# Shaping a minibinder against a Halomonas DUF1653 protein

The surface this binder covers, on a DUF1653 domain-containing protein from Halomonas, is a mostly helical patch of nonpolar side chains bordered by charged ones. The binder is a 63-residue minibinder. All structures and binding effects described here come from computational prediction, not laboratory measurement.

Target sequence: MSNATVCDKHAESPSIIYGECVGCEIDELQQVYRLARDFVQAKGRYHSQHAMCDLLEHFGKPCVRPDKQGDKPHHESDLPKIWELYRHKNGTLYRVALVANQNSNRPEYPVIVNYTDDDGNTWAKTLGKFLSKMTRVGDGIW

Starting binder: NDEFADLLGFDVDVDNMSLEELTILFIRFVYYYKYENGDPDESDEIDEKILSIFLRFLMKKRQ

The two are predicted to dock like this:
Amino acid sequence: MSNATVCDKHAESPSIIYGECVGCEIDELQQVYRLARDFVQAKGRYHSQHAMCDLLEHFGKPCVRPDKQGDKPHHESDLPKIWELYRHKNGTLYRVALVANQNSNRPEYPVIVNYTDDDGNTWAKTLGKFLSKMTRVGDGIW
Amino acid sequence: NDEFADLLGFDVDVDNMSLEELTILFIRFVYYYKYENGDPDESDEIDEKILSIFLRFLMKKRQ
């Protein structure tokens, strides 16, 4: 019967309470903060998803890691092309104006799609977000 | 516009939320910023702000 323990580094804490280890509660908060920091600071979808899964699994929640989602990094054949026409889920049409970072292998600099509406306003999204909201409807003729 | 930043920073009822609930809210907030924001350099500054908010929530739970 040694299951009522106080960790050695918390024996000096004034917060120690009989039957509960306040230091163990602080250690859990520190671990949650470390996992949260890793998630916020992760660069790129692969590392962000892994870090999110680490955090969710800390609380016993299921999480699909990137290598099981079937998602792959977007390749040049999957990139929107300049002048292609896309329709947003809300029905609005947009035209691709530029794709930045198209050759980046750095997860902190994702591919960015710049696109325009009929009023001439210019917008930007990451490639993943762009494709999640948009469906290609034309090869660049409008 | 940072509608989620207003919600997260000032309207979170930390005392009535479990550590798990706060963490899930935090995950949703980070996803909003990471996926709705197209500026990677602004992401570093936003990362520090988001982390400071979360640390403040964790310190309240310790109290």

The binder's second helix lays Leu19, Thr23, Phe26, Ile27 and Val30 across the patch. Its third helix sets Leu51, Phe54, Leu55 and Leu58 along the target helix that carries Val32, Tyr33, Ala36 and Val40. Every edit changes a binder residue, and each mutant is built from and compared with the best design so far.

## Mutant 1

Q: Is the combination of Glu20→Gln, Phe54→Met and Leu58→Phe predicted to improve or worsen binding?

A: The prediction worsens, so the starting design stays. In helix 2, Glu20 forms a salt bridge with target Lys61, which neutral glutamine cannot do. In helix 3, Phe54 covers target Val32 and Ala36, and Leu58 meets target Tyr33. The mutant cannot be placed reliably on the target, and no single edit can be blamed.

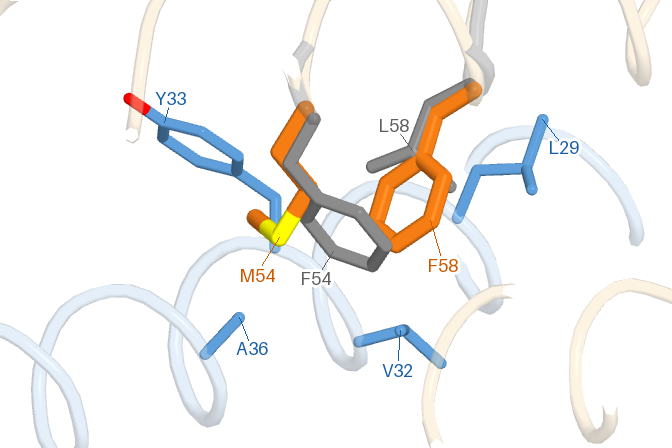
Phe54→Met and Leu58→Phe near target Val32, Tyr33 and Ala36, with old side chains gray, new ones orange and target residues blue. Throughout, dashed lines are the polar contacts of just the one model drawn; some don't hold up in repeat predictions, and the text doesn't count them.

## Mutant 2

Q: True or false: Pro40→Arg with Phe54→Ile would boost predicted affinity.

A: False; computed affinity goes down. The binder's Pro40 lies in a loop without lasting target contact, while Phe54 rests on target Val32 and Ala36. Isoleucine may cover these small side chains less well, or the loop may miss proline's rigidity. With no dependable binding arrangement, both remain guesses.

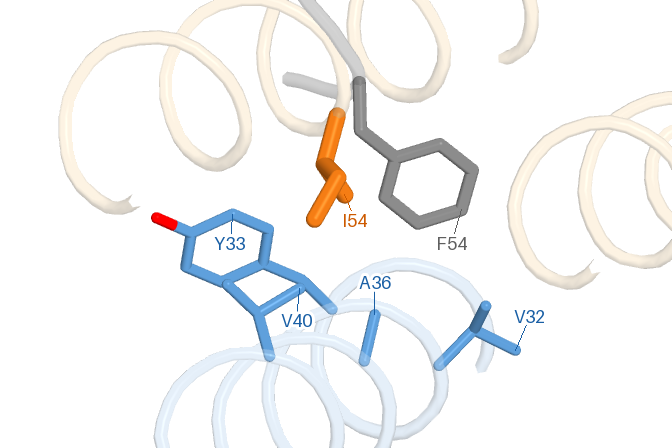
Phe54→Ile beside target Val32, Tyr33, Ala36 and Val40.

## Mutant 3

Q: Is the Tyr35→Phe mutant predicted to bind more strongly?

A: No, it appears comparable in the prediction and is not kept. Tyr35, in helix 2, only grazes target Arg45 and Lys129. Without its hydroxyl, the ring settles against target Arg45 and Ser48 as the binder shifts, but the closer contact brings no clear benefit.

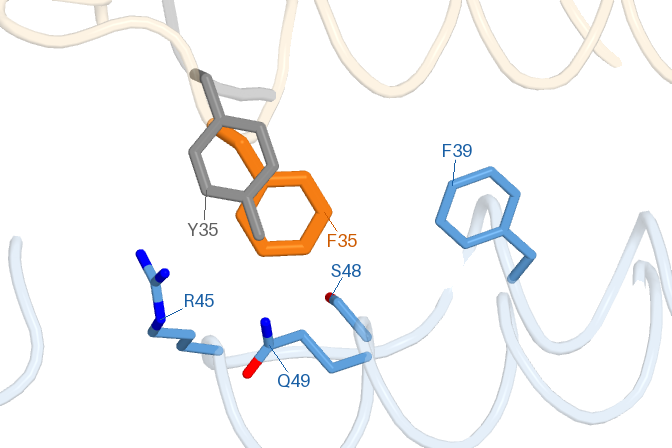
Tyr35→Phe among target Phe39, Arg45, Ser48 and Gln49.

## Mutant 4

Q: Do Glu36→Arg and Phe54→Val make this a weaker binder in the prediction?

A: Yes, it is modelled as weaker, with no trustworthy placement. Glu36, in helix 2, has no consistent target partner. Valine probably cannot span target Val32 and Ala36 as the Phe54 ring does, although the charge reversal could also contribute.

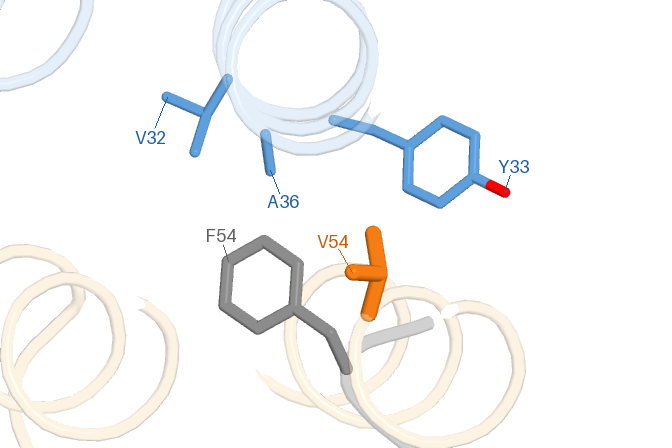
Phe54→Val facing target Val32, Tyr33 and Ala36.

## Mutant 5

Q: How would Leu55→His change the modelled interaction?

A: It likely wouldn't change it, and leucine stays. Both side chains lean on target Tyr33 from helix 3, despite a shift in the binder's position. This site seems to tolerate a more polar residue.

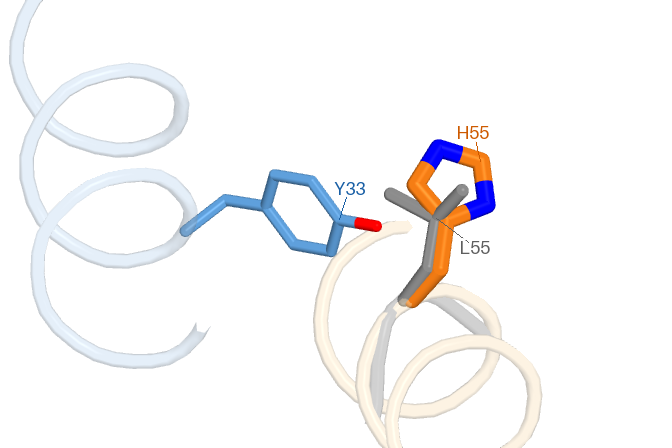
Leu55→His next to target Tyr33.

## Mutant 6

Q: How does Asp47→Gln change predicted affinity?

A: It raises predicted affinity greatly, making this the best design so far. Asp47, in helix 3, lies against target Val40 and forms a salt bridge with target Lys43. Glutamine loses the bridge and only brushes that valine.

The new contacts appear elsewhere as the binder resettles: its Phe26 reaches target Leu55, and its Lys34 rests against target Phe39 and hydrogen-bonds to that residue's backbone. Removing a charge beside a nonpolar surface may permit a better overall fit, since charged groups are costly to pull out of water.

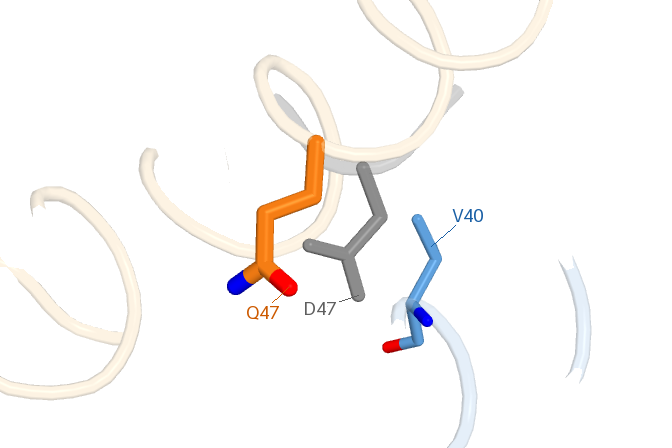
Asp47→Gln beside target Val40.

## Mutant 7

Q: Can you tell whether Phe29→Leu, Leu51→Gly and Phe54→Tyr together improve or worsen predicted binding?

A: They worsen the prediction sharply. Position 29, in helix 2, holds no regular target contact either way. Leu51, however, nestles among target Tyr33, Ala36, Arg37 and Val40, whereas glycine hardly reaches even the valine. Tyr54 keeps target Ala36 but loses target Val32, which binder Leu19 also loses. Glycine plausibly leaves a cavity and loosens helix 3, though its effect is not isolated.

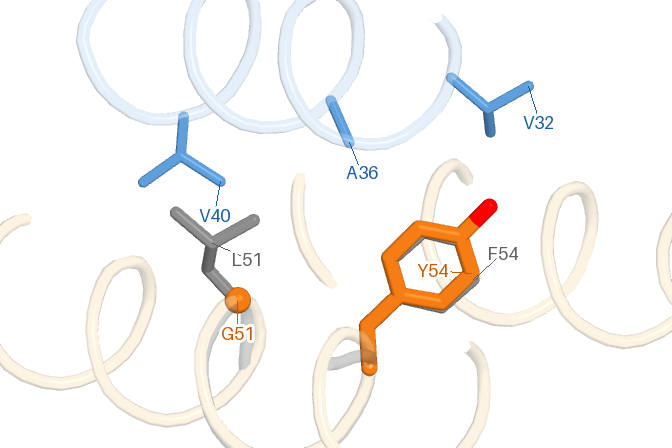
Leu51→Gly and Phe54→Tyr opposite target Val32, Ala36 and Val40.

## Mutant 8

Q: True or false: Leu19→Tyr, Asp44→Leu and Glu48→Met would boost computed affinity.

A: False; it is predicted to fall steeply. Leu19 fits among target Glu28, Leu29, Val32 and Phe59, but tyrosine retains only the last, suggesting it is too bulky. In helix 3, Leu44 gives up aspartate's salt bridge to target Lys43. Met48 sits more firmly on target Val40 than glutamate does, apparently without making up for these losses.

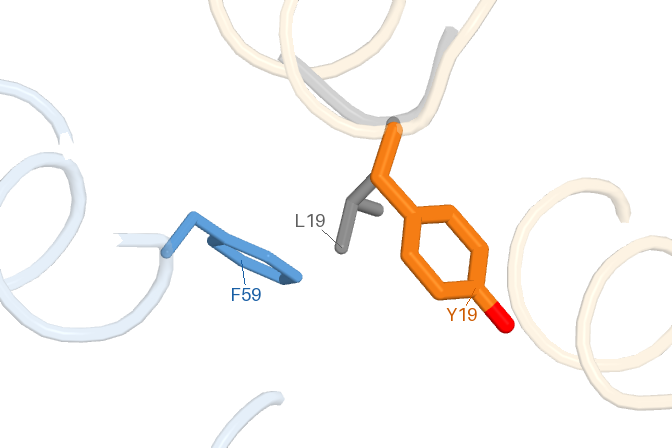
Leu19→Tyr near target Phe59.

## Mutant 9

Q: Is the mutant with Tyr35→Phe and Phe57→Val predicted to bind more strongly?

A: Yes, it is modelled as stronger, and both edits carry forward. Where Tyr35 rests on target Arg45, Phe35 tucks among target Phe39, Arg45, Ser48 and Gln49, and its backbone hydrogen-bonds to that arginine. Position 57, in helix 3, has no persistent target contact before or after.

Tyr35→Phe alone looks neutral in the starting design. The gain here may therefore depend on the fit that follows Asp47→Gln, on an indirect effect of Val57, or on both.

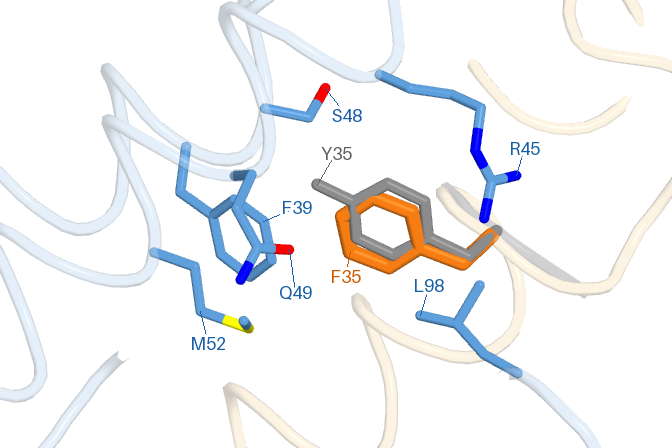
Tyr35→Phe with target Phe39, Arg45, Ser48, Gln49 and Met52.

## Mutant 10

Q: Do Glu20→Tyr, Arg28→Val and Leu58→Lys make the modelled binding weaker?

A: Yes, much weaker in the prediction, with no reliable docking. The edits remove the charge that pairs Glu20 with target Lys61 and put a charge where Leu58 meets target Tyr33. Either could hurt. Arg28, in helix 2, has no stable target contact, though valine there might destabilize the helix.

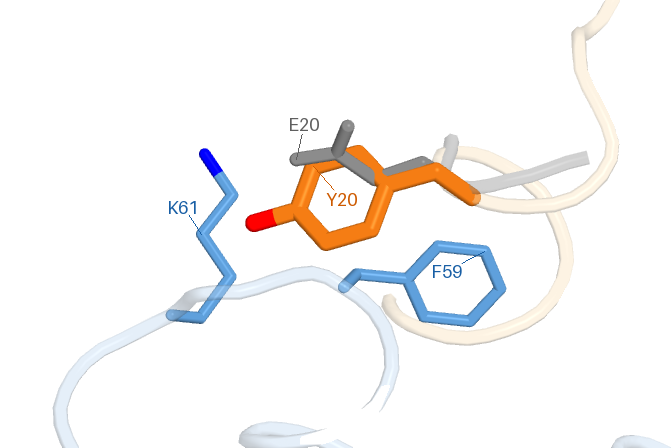
Glu20→Tyr beside target Phe59 and Lys61.

## Mutant 11

Q: How would Arg62→Asn change the predicted interaction?

A: It likely wouldn't, so arginine remains. Near the end of helix 3, either residue touches target Leu29, suggesting that this contact needs neither arginine's length nor its charge.

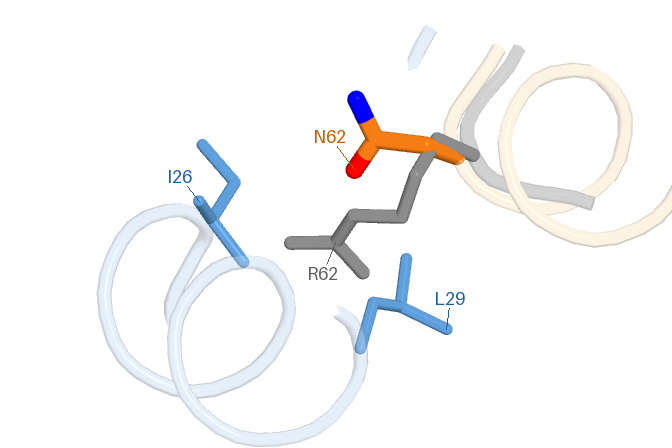
Arg62→Asn near target Ile26 and Leu29.

## Mutant 12

Q: How do Ile24→Met, Gly38→Pro and Ile50→Ala change expected affinity?

A: They are predicted to raise it, giving a new best design so far. Ile24, in helix 2, only skims target Leu56 and Lys61, while the longer, flexible methionine lies against both and against target Phe59. As the binder moves, its Phe26 leaves target Leu55 and its Ile27 leaves target Phe39.

Positions 38, in a loop, and 50, in helix 3, make no sustained target contact in either form. Methionine offers the most visible explanation, but proline could stiffen the loop and alanine could favor the helix.

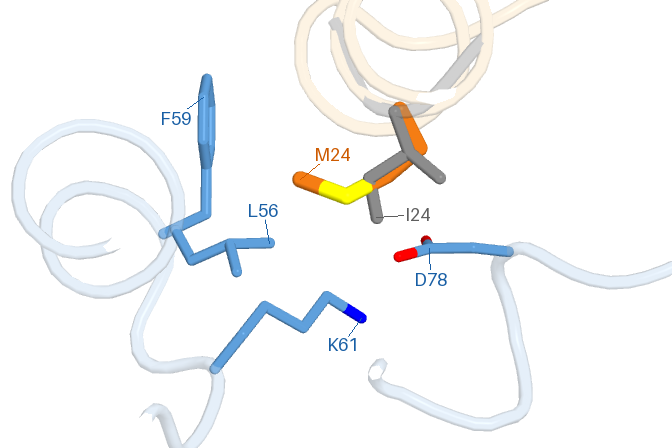
Ile24→Met alongside target Leu56, Phe59 and Lys61.

## Mutant 13

Q: Can you tell whether Asp44→Glu improves or worsens modelled binding?

A: Neither; the prediction looks neutral, and aspartate stays. Both acids form the salt bridge with target Lys43, so charge seems to matter more than length here.

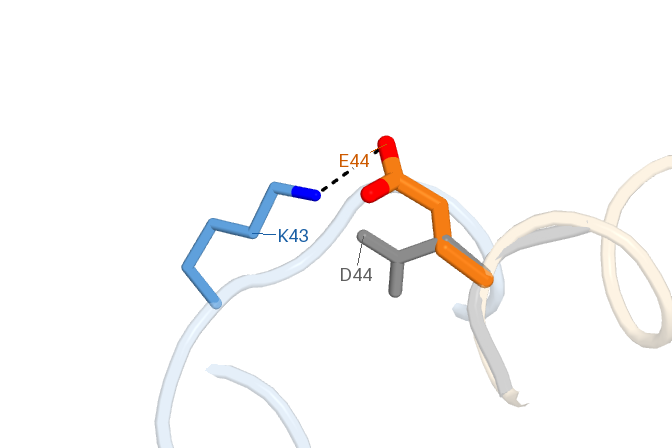
Asp44→Glu next to target Lys43.

## Mutant 14

Q: True or false: Ser52→Ala, Leu55→Lys and Arg62→Leu would boost predicted affinity.

A: False; computed affinity stays level, and none of these helix 3 edits is kept. Position 52 does not engage the target consistently either way. Lys55 preserves leucine's contact with target Tyr33, perhaps through its hydrocarbon stem. Leu62 keeps target Leu29 and adds target Ile26, without a net gain.

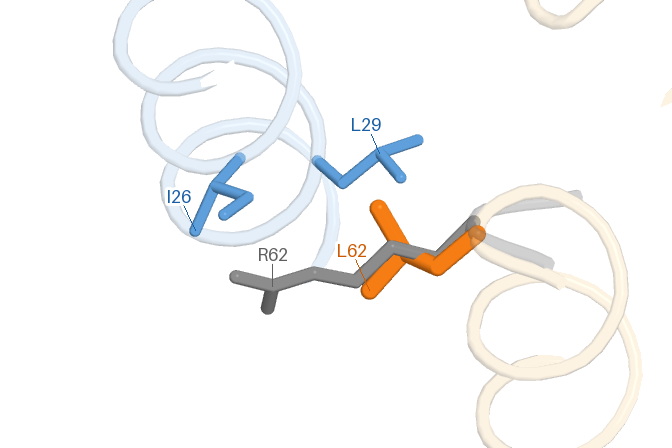
Arg62→Leu beside target Ile26 and Leu29.

## Mutant 15

Q: Is the mutant with Arg62→Leu alone predicted to bind more strongly?

A: No, its computed binding is comparable, and the edit is set aside. Leucine again extends the contact from target Leu29 to target Ile26. Extra nonpolar contact at this edge of the interface seems to count for little.

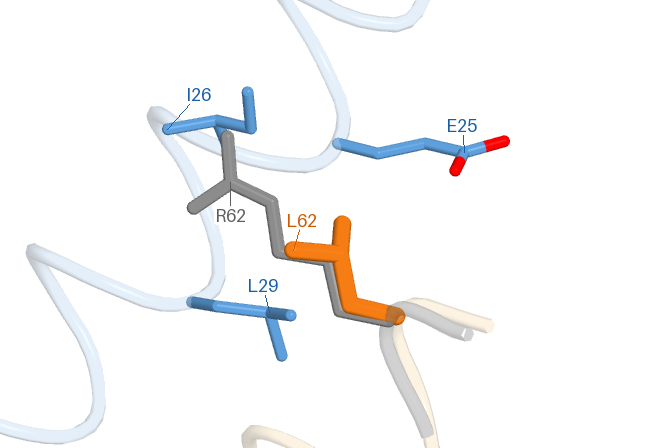
Arg62→Leu near target Glu25, Ile26 and Leu29.

## Mutant 16

Q: Does Lys49→Glu make this a weaker binder in the prediction?

A: No, expected binding is essentially unchanged, and lysine stays. Neither residue at this helix 3 position keeps contact with the target, which probably explains why reversing the charge matters so little.

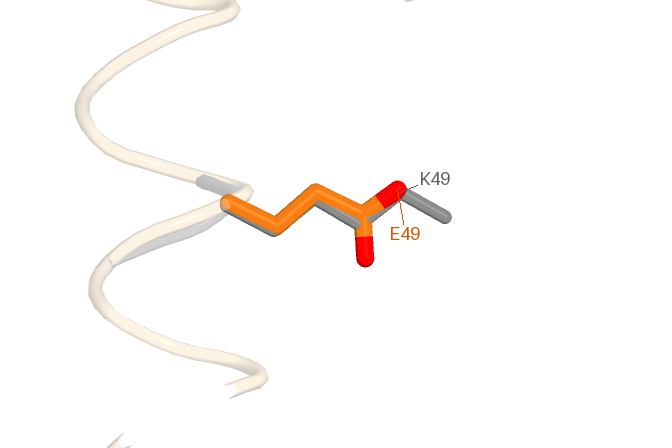
Lys49→Glu, with no target residue close enough to be drawn.

## What this target wants from a binder

The best design overall is mutant 12, predicted to bind far better than the start. It carries Ile24→Met, Tyr35→Phe, Gly38→Pro, Asp47→Gln, Ile50→Ala and Phe57→Val.

Final binder: NDEFADLLGFDVDVDNMSLEELTMLFIRFVYYYKFENPDPDESDEIQEKALSIFLRVLMKKRQ

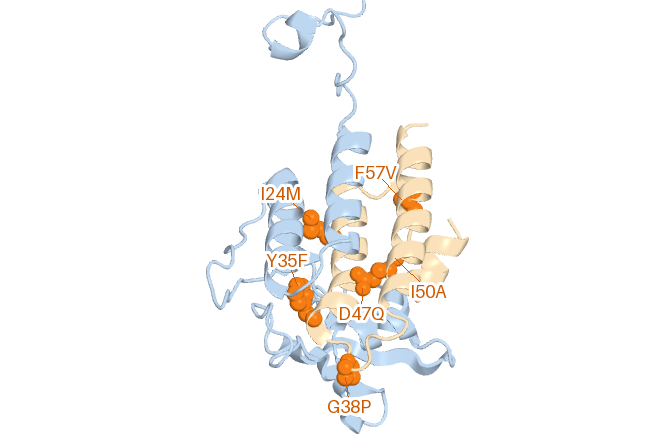
The final complex, with the target pale blue, the binder pale orange and side chains that differ from the start as orange spheres.

The predictions favor a closely fitted nonpolar face on two helices. On helix 2, that means leucine at 19 by target Leu29 and Val32, methionine at 24 over target Leu56 and Phe59, and phenylalanine at 35 by target Phe39 and Arg45. Binder Thr23, Phe26, Ile27, Val30 and Tyr31 fill out the face, and binder Lys34 hydrogen-bonds to the target backbone, though none of these is tested by an edit. On helix 3, Leu51, Phe54 and Leu58 cover the target surface around Val32, Tyr33 and Ala36.

At the rim, the predictions favor acids at binder positions 20 and 44, facing target Lys61 and Lys43, but neutral glutamine at 47 beside target Val40. Binder positions 49, 55 and 62 appear tolerant. The predictions argue against enlarging binder Leu19, shrinking Leu51, replacing Phe54 or Leu58, or removing the acids at 20 and 44, although each of these warnings rests on mutants with several edits.